The target is a CdiI immunity protein domain-containing protein from Gammaproteobacteria: MKTLANLAFDYIWHLMFTDDDYLDPDFAIRLQESMPDYFAIMSDAEKAALAQVAEETQARLLAPPDEHGYSPRSLVTADQKQFLQDLISGEFFTQFD

The starting design is a 92-residue minibinder: MSPERARRMLRRTGKLLVYLIRKIRELQRLAAERGLTDEERHMYRVRQTLFRYLLRRARVNGFAETIYRRLMARPDVDDRFRRIIFRVLFIE

The predicted pose of the binder on its target:
């Protein structure tokens, strides 16, 4: 389901990319330790739904500057770009086989 | 990326890698002393997977040499860790 994939994407994004000032890294890693089990059993449809959310997110975040020169793309880190690409390609899931 | 943001990301990445080193070594010690339960073997695999993933993230963020130097300075990083860290940061 697209709504569940969007929720899961948002939570993973926050766990991976929220600064230490707002999210304790020890707490974040403990939550991430449960994720590989979910990723290992995800169906192809569930993976595709996450990839679609990642594709839509990439399109929004890396959009070219608007008529006023504004674009969020300058705020997106290399790490964030790689994560999006890994989900879109499916490579993200191969790390948990 | 601003220098301040880069320093925070580097600090976070380092803390997470050190946490995983300690937890992986704890399981290695238990394995040598008594063997691991099925759940401990599972967690061992999970923590190794996350460790390699975080090293890849460090490389993507441009922290490979700094992370390498800091991890290699630690006494609890043995030859197995050294090989994995070097391979992921500089070869893969």
């Amino acid at each position: 389901m697209k709504t569940l994939a969007n929720l899961a994407f948002d939570y993973i994004w926050h766990l991976m990319f929220t600064d230490d000032d707002y999210l304790d890294p020890d707490f974040a890693i403990r939550l991430q330790e449960s994720m590989p089990d979910y990723f290992a059993i995800m169906s192809d449809a569930e993976k595709a739904a996450l990839a679609q959310v990642a594709e839509e997110t990439q399109a929004r975040l890396l959009a070219p500057p608007d008529e006023h020169g504004y674009s969020p793309r300058s705020l997106v880190t290399a790490d964030q770009k790689q994560f999006l690409q890994d989900l879109i390609s499916g490579e993200f899931f191969t790390q948990f086989d | 990326m601003s220098p301040e943001r880069a320093r925070r990301m580097l600090r976070r990445t380092g803390k997470l890698l050190v946490y995983l080193i300690r937890k992986i070594r704890e399981l290695q010690r238990l394995a040598a002393e008594r063997g691991l339960t099925d759940e401990e073997r599972h967690m061992y695999r999970v923590r190794q997977t996350l460790f390699r993933y975080l090293l890849r993230r460090a490389r993507v963020n441009g922290f490979a040499e700094t992370i390498y130097r800091r991890l290699m300075a630690r006494p609890d990083v043995d030859d197995r860790f050294r090989r994995i860290i070097f391979r992921v940061l500089f070869i893969e």

The site is largely helical and rich in acidic residues. The binder's first helix faces target Asp19, Asp20, Pro25 and Ile29. Its second runs past target Glu33 and Asp37, across a hydrophobic patch of Met16, Phe92 and Phe96, and on to Asp79. Every structure here is predicted, and every verdict on binding comes from a computed assessment of that interface, not a measurement.

Candidate 1. Leu50, in the binder's second helix, rests against target Glu33. What happens with histidine in place of Leu50?

Result: The candidate underperforms the starting design in silico and is set aside. No reliable binding arrangement emerges, so the new contacts are unknown. A polar, rigid ring may fit this spot less well than leucine.

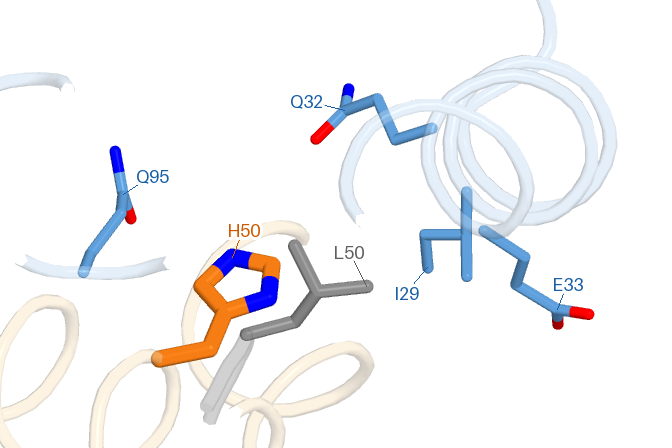
Histidine (orange) in place of binder Leu50 (gray), with target Ile29, Gln32, Glu33 and Gln95 in blue. Only one of the repeated predictions is pictured each time, with dashes for its possible hydrogen bonds; the description keeps to bonds found in a majority of the models.

Candidate 2. On the same helix, binder Arg47 forms a salt bridge with target Glu33. How does serine in place of Arg47 fare?

Result: In silico, it underperforms the start, and the binder's placement is uncertain. Serine is probably too short to reach the glutamate.

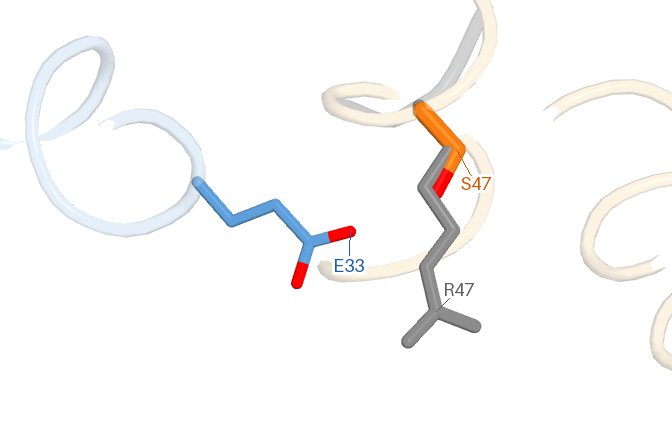
Serine in place of Arg47, overlaid on the earlier design's pose beside target Glu33.

Candidate 3. Binder His42 hydrogen-bonds to target Asp37, and binder Leu50 meets target Glu33. Binder Arg57 lies against target Met16 and Asp79, bonding to the former's backbone and pairing with the latter's charge. What follows from arginine in place of His42, isoleucine in place of Leu50 and histidine in place of Arg57?

Result: Together they underperform the start in silico. With no dependable model of the complex, the loss cannot be traced to any one change.

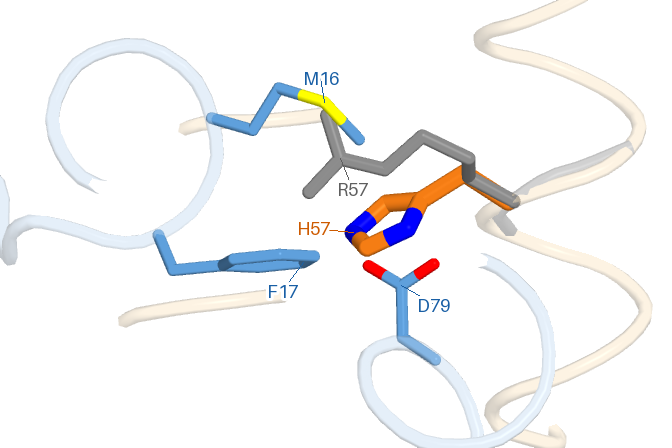
Histidine in place of Arg57, overlaid on the earlier pose with target Met16, Phe17 and Asp79.

Candidate 4. Met9, in the binder's first helix, leans on target Thr77. What does isoleucine in place of Met9 do?

Result: It outperforms the start by a wide margin in silico and becomes the best design so far. Ile9 only grazes target Thr77, while binder Tyr53 gains contact with target Phe96. The shorter side chain may let the binder settle differently, though the contacts hardly explain so large a gain.

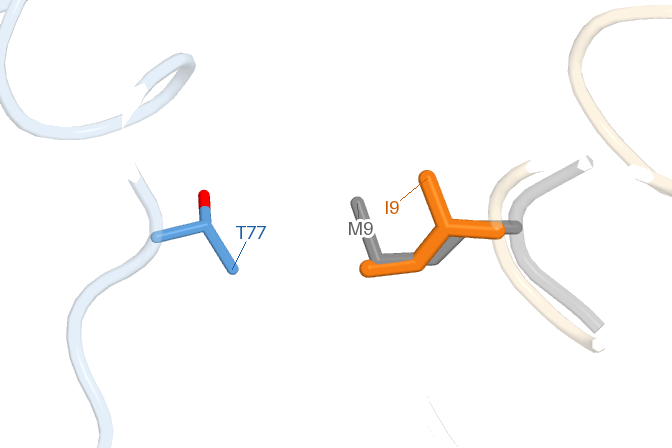
Isoleucine in place of Met9, beside target Thr77.

Candidate 5. Binder Arg8 forms a salt bridge with target Asp19, binder Leu54 just brushes target Ile29, and Glu65 in the binder's third helix has no stable contact. What comes of lysine in place of Arg8, glutamine in place of Leu54 and arginine in place of Glu65?

Result: This combination outperforms the best design so far in silico, and all three changes carry forward. Lys8 lies against target Asp19 and pairs with Asp21, Gln54 meets target Ile29, and Arg65 still has no partner. Binder Tyr19 also picks up target Asp26. The two interface changes are the likelier contributors, but neither is tested alone.

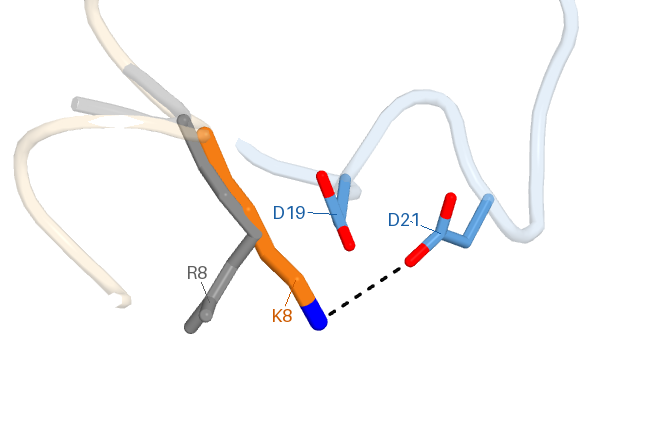
Lysine in place of Arg8, with target Asp19 and Asp21.

Candidate 6. Binder Arg57 still engages target Met16 and Asp79. How does the design respond to alanine in place of Arg57?

Result: It underperforms in silico, so arginine stays. Ala57 scarcely reaches target Asp79, and binder Tyr53 and Gln54 lose target Phe96 and Ile29, respectively. The likely cost is a missing backbone hydrogen bond and a salt bridge that nothing replaces.

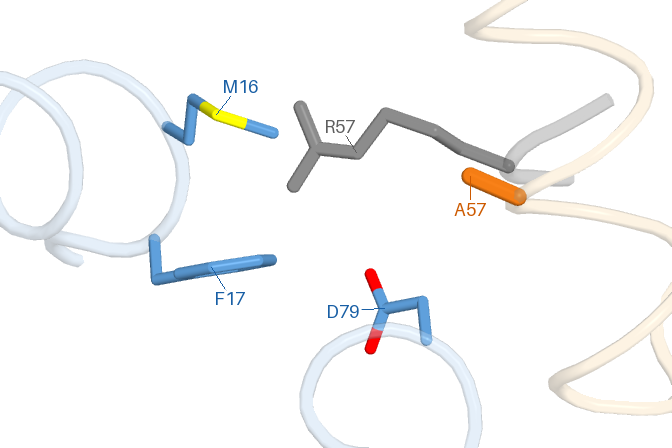
Alanine in place of Arg57, with target Met16, Phe17 and Asp79.

Candidate 7. Tyr19, in the binder's first helix, lies across target Asp26, Ile29 and Arg30. What is the effect of histidine in place of Tyr19?

Result: The candidate roughly matches the best design so far in silico and is not kept. His19 sits against target Pro25 and Asp26, and binder Lys23 forms a salt bridge with that aspartate. These contacts may offset those lost with the larger ring.

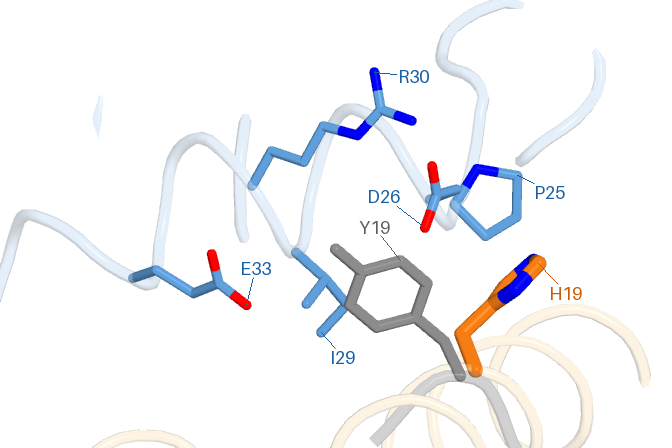
Histidine in place of Tyr19, among target Pro25, Asp26, Ile29, Arg30 and Glu33.

Candidate 8. Binder Leu16 touches target Pro25, binder Thr49 touches target Phe96, and binder Arg65 has no lasting contact. What happens with alanine in place of Leu16, alanine in place of Thr49 and glutamate in place of Arg65?

Result: In silico the trio outperforms its parent, making this the best design so far. Ala16 meets target Ile29, Ala49 keeps target Phe96, and Glu65 stays free. Binder Arg12 trades backbone hydrogen bonds to target Leu15 and Met16 for one to Phe17, and now nestles against target Phe17 and Pro25. Smaller side chains may allow a closer fit, although their separate effects are unknown.

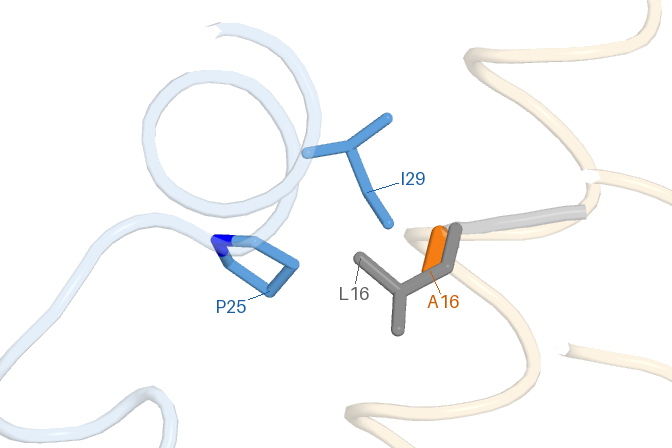
Alanine in place of Leu16, with target Pro25 and Ile29.

Candidate 9. Along the binder's second helix, His42 contacts target Asp37, Met43 target Glu33, and Arg57 target Met16 and Asp79. How do lysine in place of His42, asparagine in place of Met43 and glycine in place of Arg57 fare?

Result: They come out about level with the best design so far in silico, and none is retained. Lys42 forms a salt bridge with target Asp37, Asn43 has no stable partner, and Gly57 hardly meets target Asp79. Binder Arg12 now pairs with that aspartate, perhaps covering for the missing arginine.

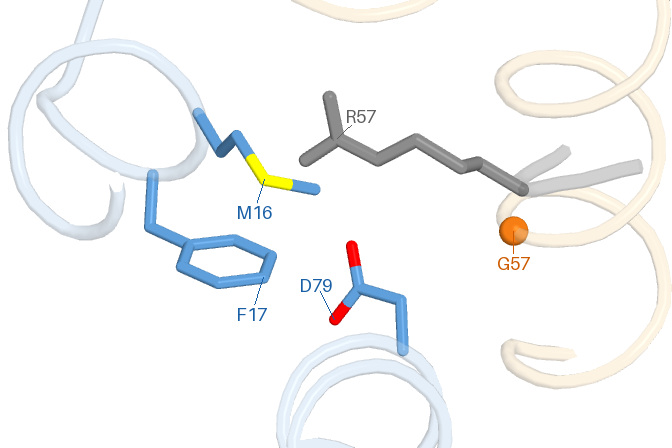
Glycine in place of Arg57, with target Met16, Phe17 and Asp79.

Candidate 10. Lys15, in the binder's first helix, pairs with target Asp20 and rests on target Pro25. What does histidine in place of Lys15 do?

Result: This change underperforms in silico and is dropped. His15 keeps target Pro25 and hydrogen-bonds to Asp26, but the salt bridge to Asp20 disappears, as does one between binder Arg22 and target Asp26. Shorter and mostly neutral, histidine probably suits this acidic stretch less well.

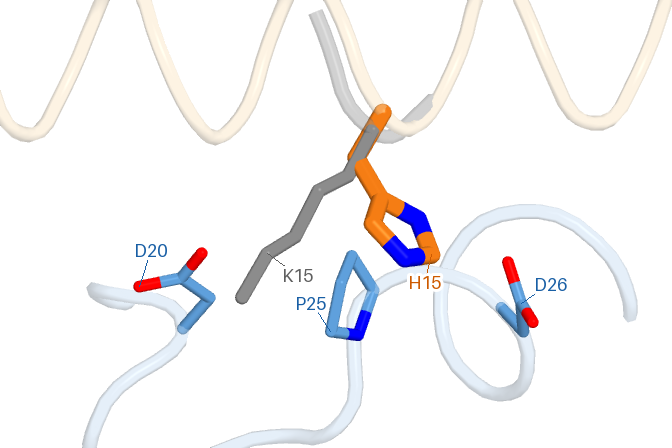
Histidine in place of Lys15, with target Asp20, Pro25 and Asp26.

Candidate 11. Binder Arg12 hydrogen-bonds to the backbone of target Phe17 and Thr18, binder Ala16 touches target Ile29, and binder Arg57 holds target Met16 and Asp79. What follows from histidine in place of Arg12, leucine in place of Ala16 and methionine in place of Arg57?

Result: The candidate heavily underperforms the best design so far in silico. His12 bonds to target Asp20 instead, Leu16 touches target Pro25 and Ile29, and Met57 lies against target Asp79 and Gln82. Removing both arginines plausibly costs their backbone bonds and leaves neither to balance target Asp79, though no single change can be blamed.

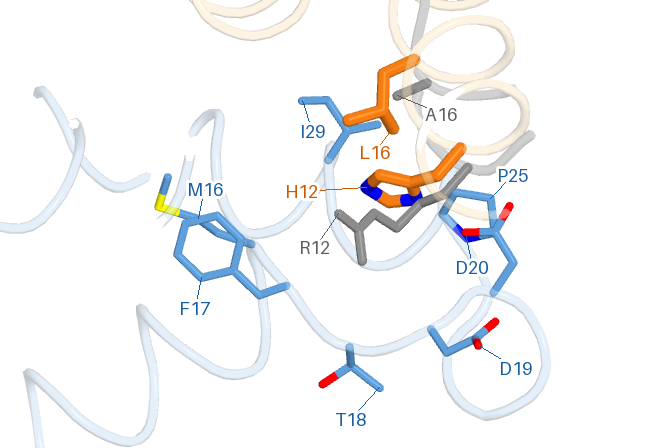
Histidine in place of Arg12 and leucine in place of Ala16, with target Met16 through Asp20, Pro25 and Ile29.

Candidate 12. Binder Lys23 and Tyr44 make no consistent contact, whereas Arg57 engages target Met16 and Asp79. What comes of alanine in place of Lys23, phenylalanine in place of Tyr44 and serine in place of Arg57?

Result: Performance in silico is essentially unchanged, and the best design so far stands. Ala23 and Phe44 remain off the interface, and Ser57 only skims target Asp79. Binder Arg12 again forms a salt bridge with that residue, which may compensate.

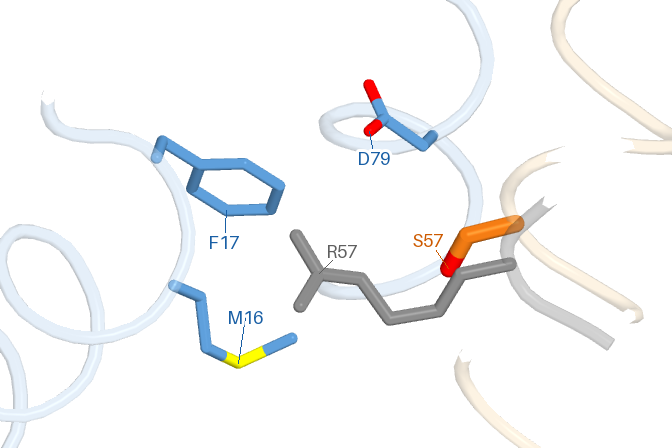
Serine in place of Arg57, with target Met16, Phe17 and Asp79.

Candidate 13. What about serine in place of Arg57 alone, altering only the binder residue that bonds to target Met16 and Asp79?

Result: It roughly ties the best design so far in silico and is not adopted. Ser57 makes little contact, but binder Arg12 pairs with target Asp79 and binder Tyr53 hydrogen-bonds to target Asp86. Arg57 thus appears replaceable here. Alanine was tried in an earlier design, where Arg12 did not step in, which may explain the difference.

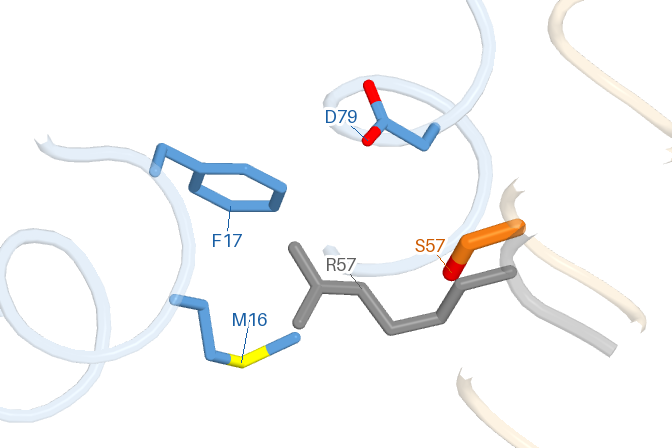
Serine in place of Arg57 as a lone change, beside target Met16, Phe17 and Asp79.

Candidate 14. How does tryptophan in place of Arg57 fare, given the arginine's contacts with target Met16 and Asp79?

Result: Tryptophan underperforms in silico and is discarded. Its ring touches target Met16, Phe17, Asp79 and Phe83, and binder Arg12 pairs with target Asp79 here too, yet binder Tyr53 loses target Met16. The bulky ring may disturb neighbouring packing in a way the substitute salt bridge cannot repair.

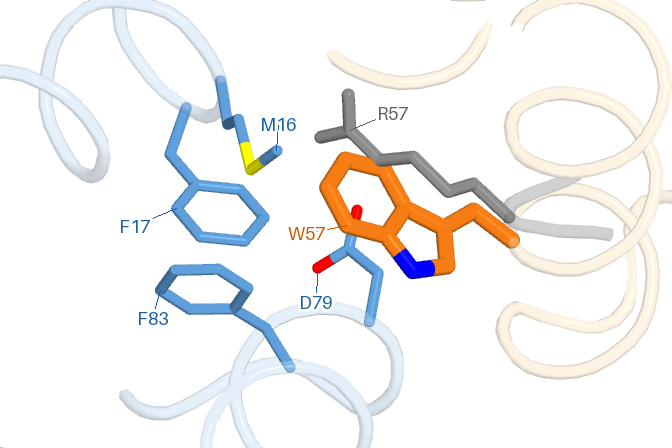
Tryptophan in place of Arg57, with target Met16, Phe17, Asp79 and Phe83.

Candidate 15. Binder Arg47 lies along target Glu33 and pairs with its charge. What is the effect of histidine in place of Arg47?

Result: The two designs perform about equally in silico, and arginine stays. His47 still touches target Glu33 and hydrogen-bonds to it. Taken with the serine result at this position, this suggests that reaching the glutamate matters more than carrying a full charge.

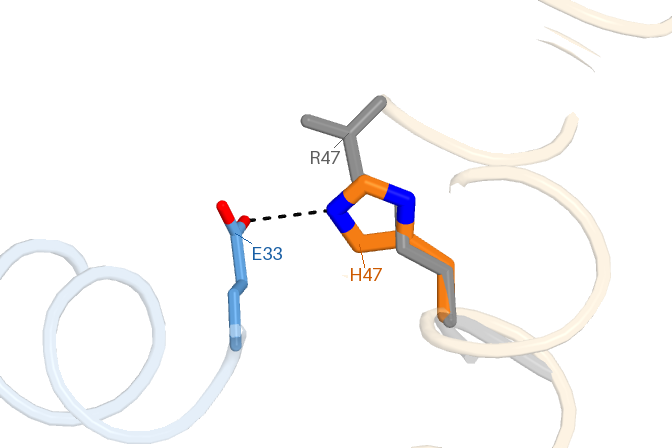
Histidine in place of Arg47, beside target Glu33.

Candidate 16. Binder Arg5, Arg57 and Asn61 hydrogen-bond to the backbone of target Leu75, Met16 and Asp79, respectively, and Arg57 also pairs with that aspartate. What happens with phenylalanine in place of Arg5, isoleucine in place of Arg57 and arginine in place of Asn61?

Result: In silico, this set underperforms the best design so far by a large margin, and no trustworthy arrangement of the complex is found. Disrupting these backbone bonds together is a plausible cause, but the changes cannot be separated.

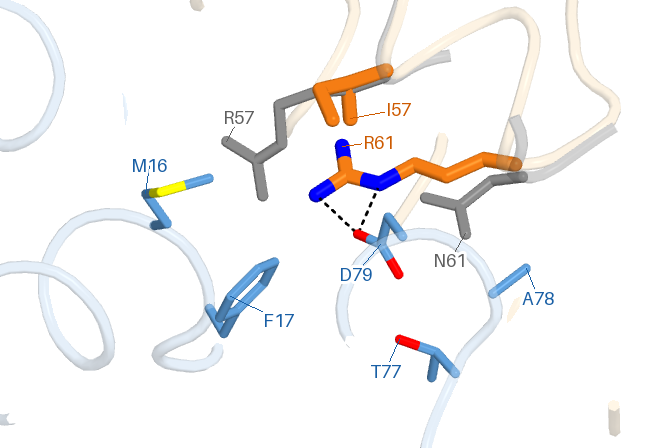
Arginine in place of Asn61 and isoleucine in place of Arg57, with target Met16, Phe17, Thr77, Ala78 and Asp79.

The best design overall is candidate 8, which differs from the start by Lys8, Ile9, Ala16, Ala49 and Gln54. It far outperforms the starting design in silico, and its interface is predicted with confidence.

Its sequence is: MSPERARKILRRTGKALVYLIRKIRELQRLAAERGLTDEERHMYRVRQALFRYQLRRARVNGFAETIYRRLMARPDVDDRFRRIIFRVLFIE

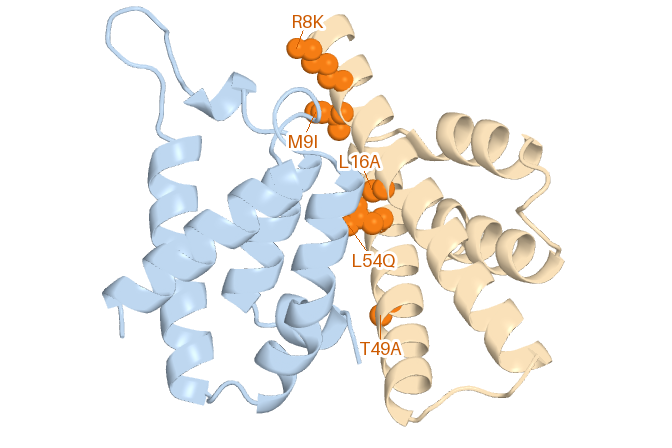
The whole final complex, with the target pale blue, the binder pale orange and side chains that differ from the start as orange spheres.

The predictions favor a first helix that offers long, positive side chains to target Asp20, Asp21 and Asp26, through binder Lys8, Arg11, Lys15 and Arg22, while binder Arg12 bonds to the target backbone. Binder Ala16, Tyr19, Leu20 and Gln54 surround target Ile29. Isoleucine is strongly preferred to methionine at position 9, whereas the other retained changes are supported only in groups.

On the second helix, they favor leucine at 50 and a polar residue at 47 long enough to reach target Glu33. Binder Ala49 and Tyr53 cover the hydrophobic patch around target Phe96, and binder Asn61 bonds to the backbone of target Asp79. That aspartate appears to want a positive partner, either binder Arg57 or, in the final design with a small residue at 57, binder Arg12.

The predictions argue against histidine at binder positions 15 or 50, serine at 47 and tryptophan at 57. They weigh most heavily against combinations that replace several of the residues bonded to the target's backbone at once.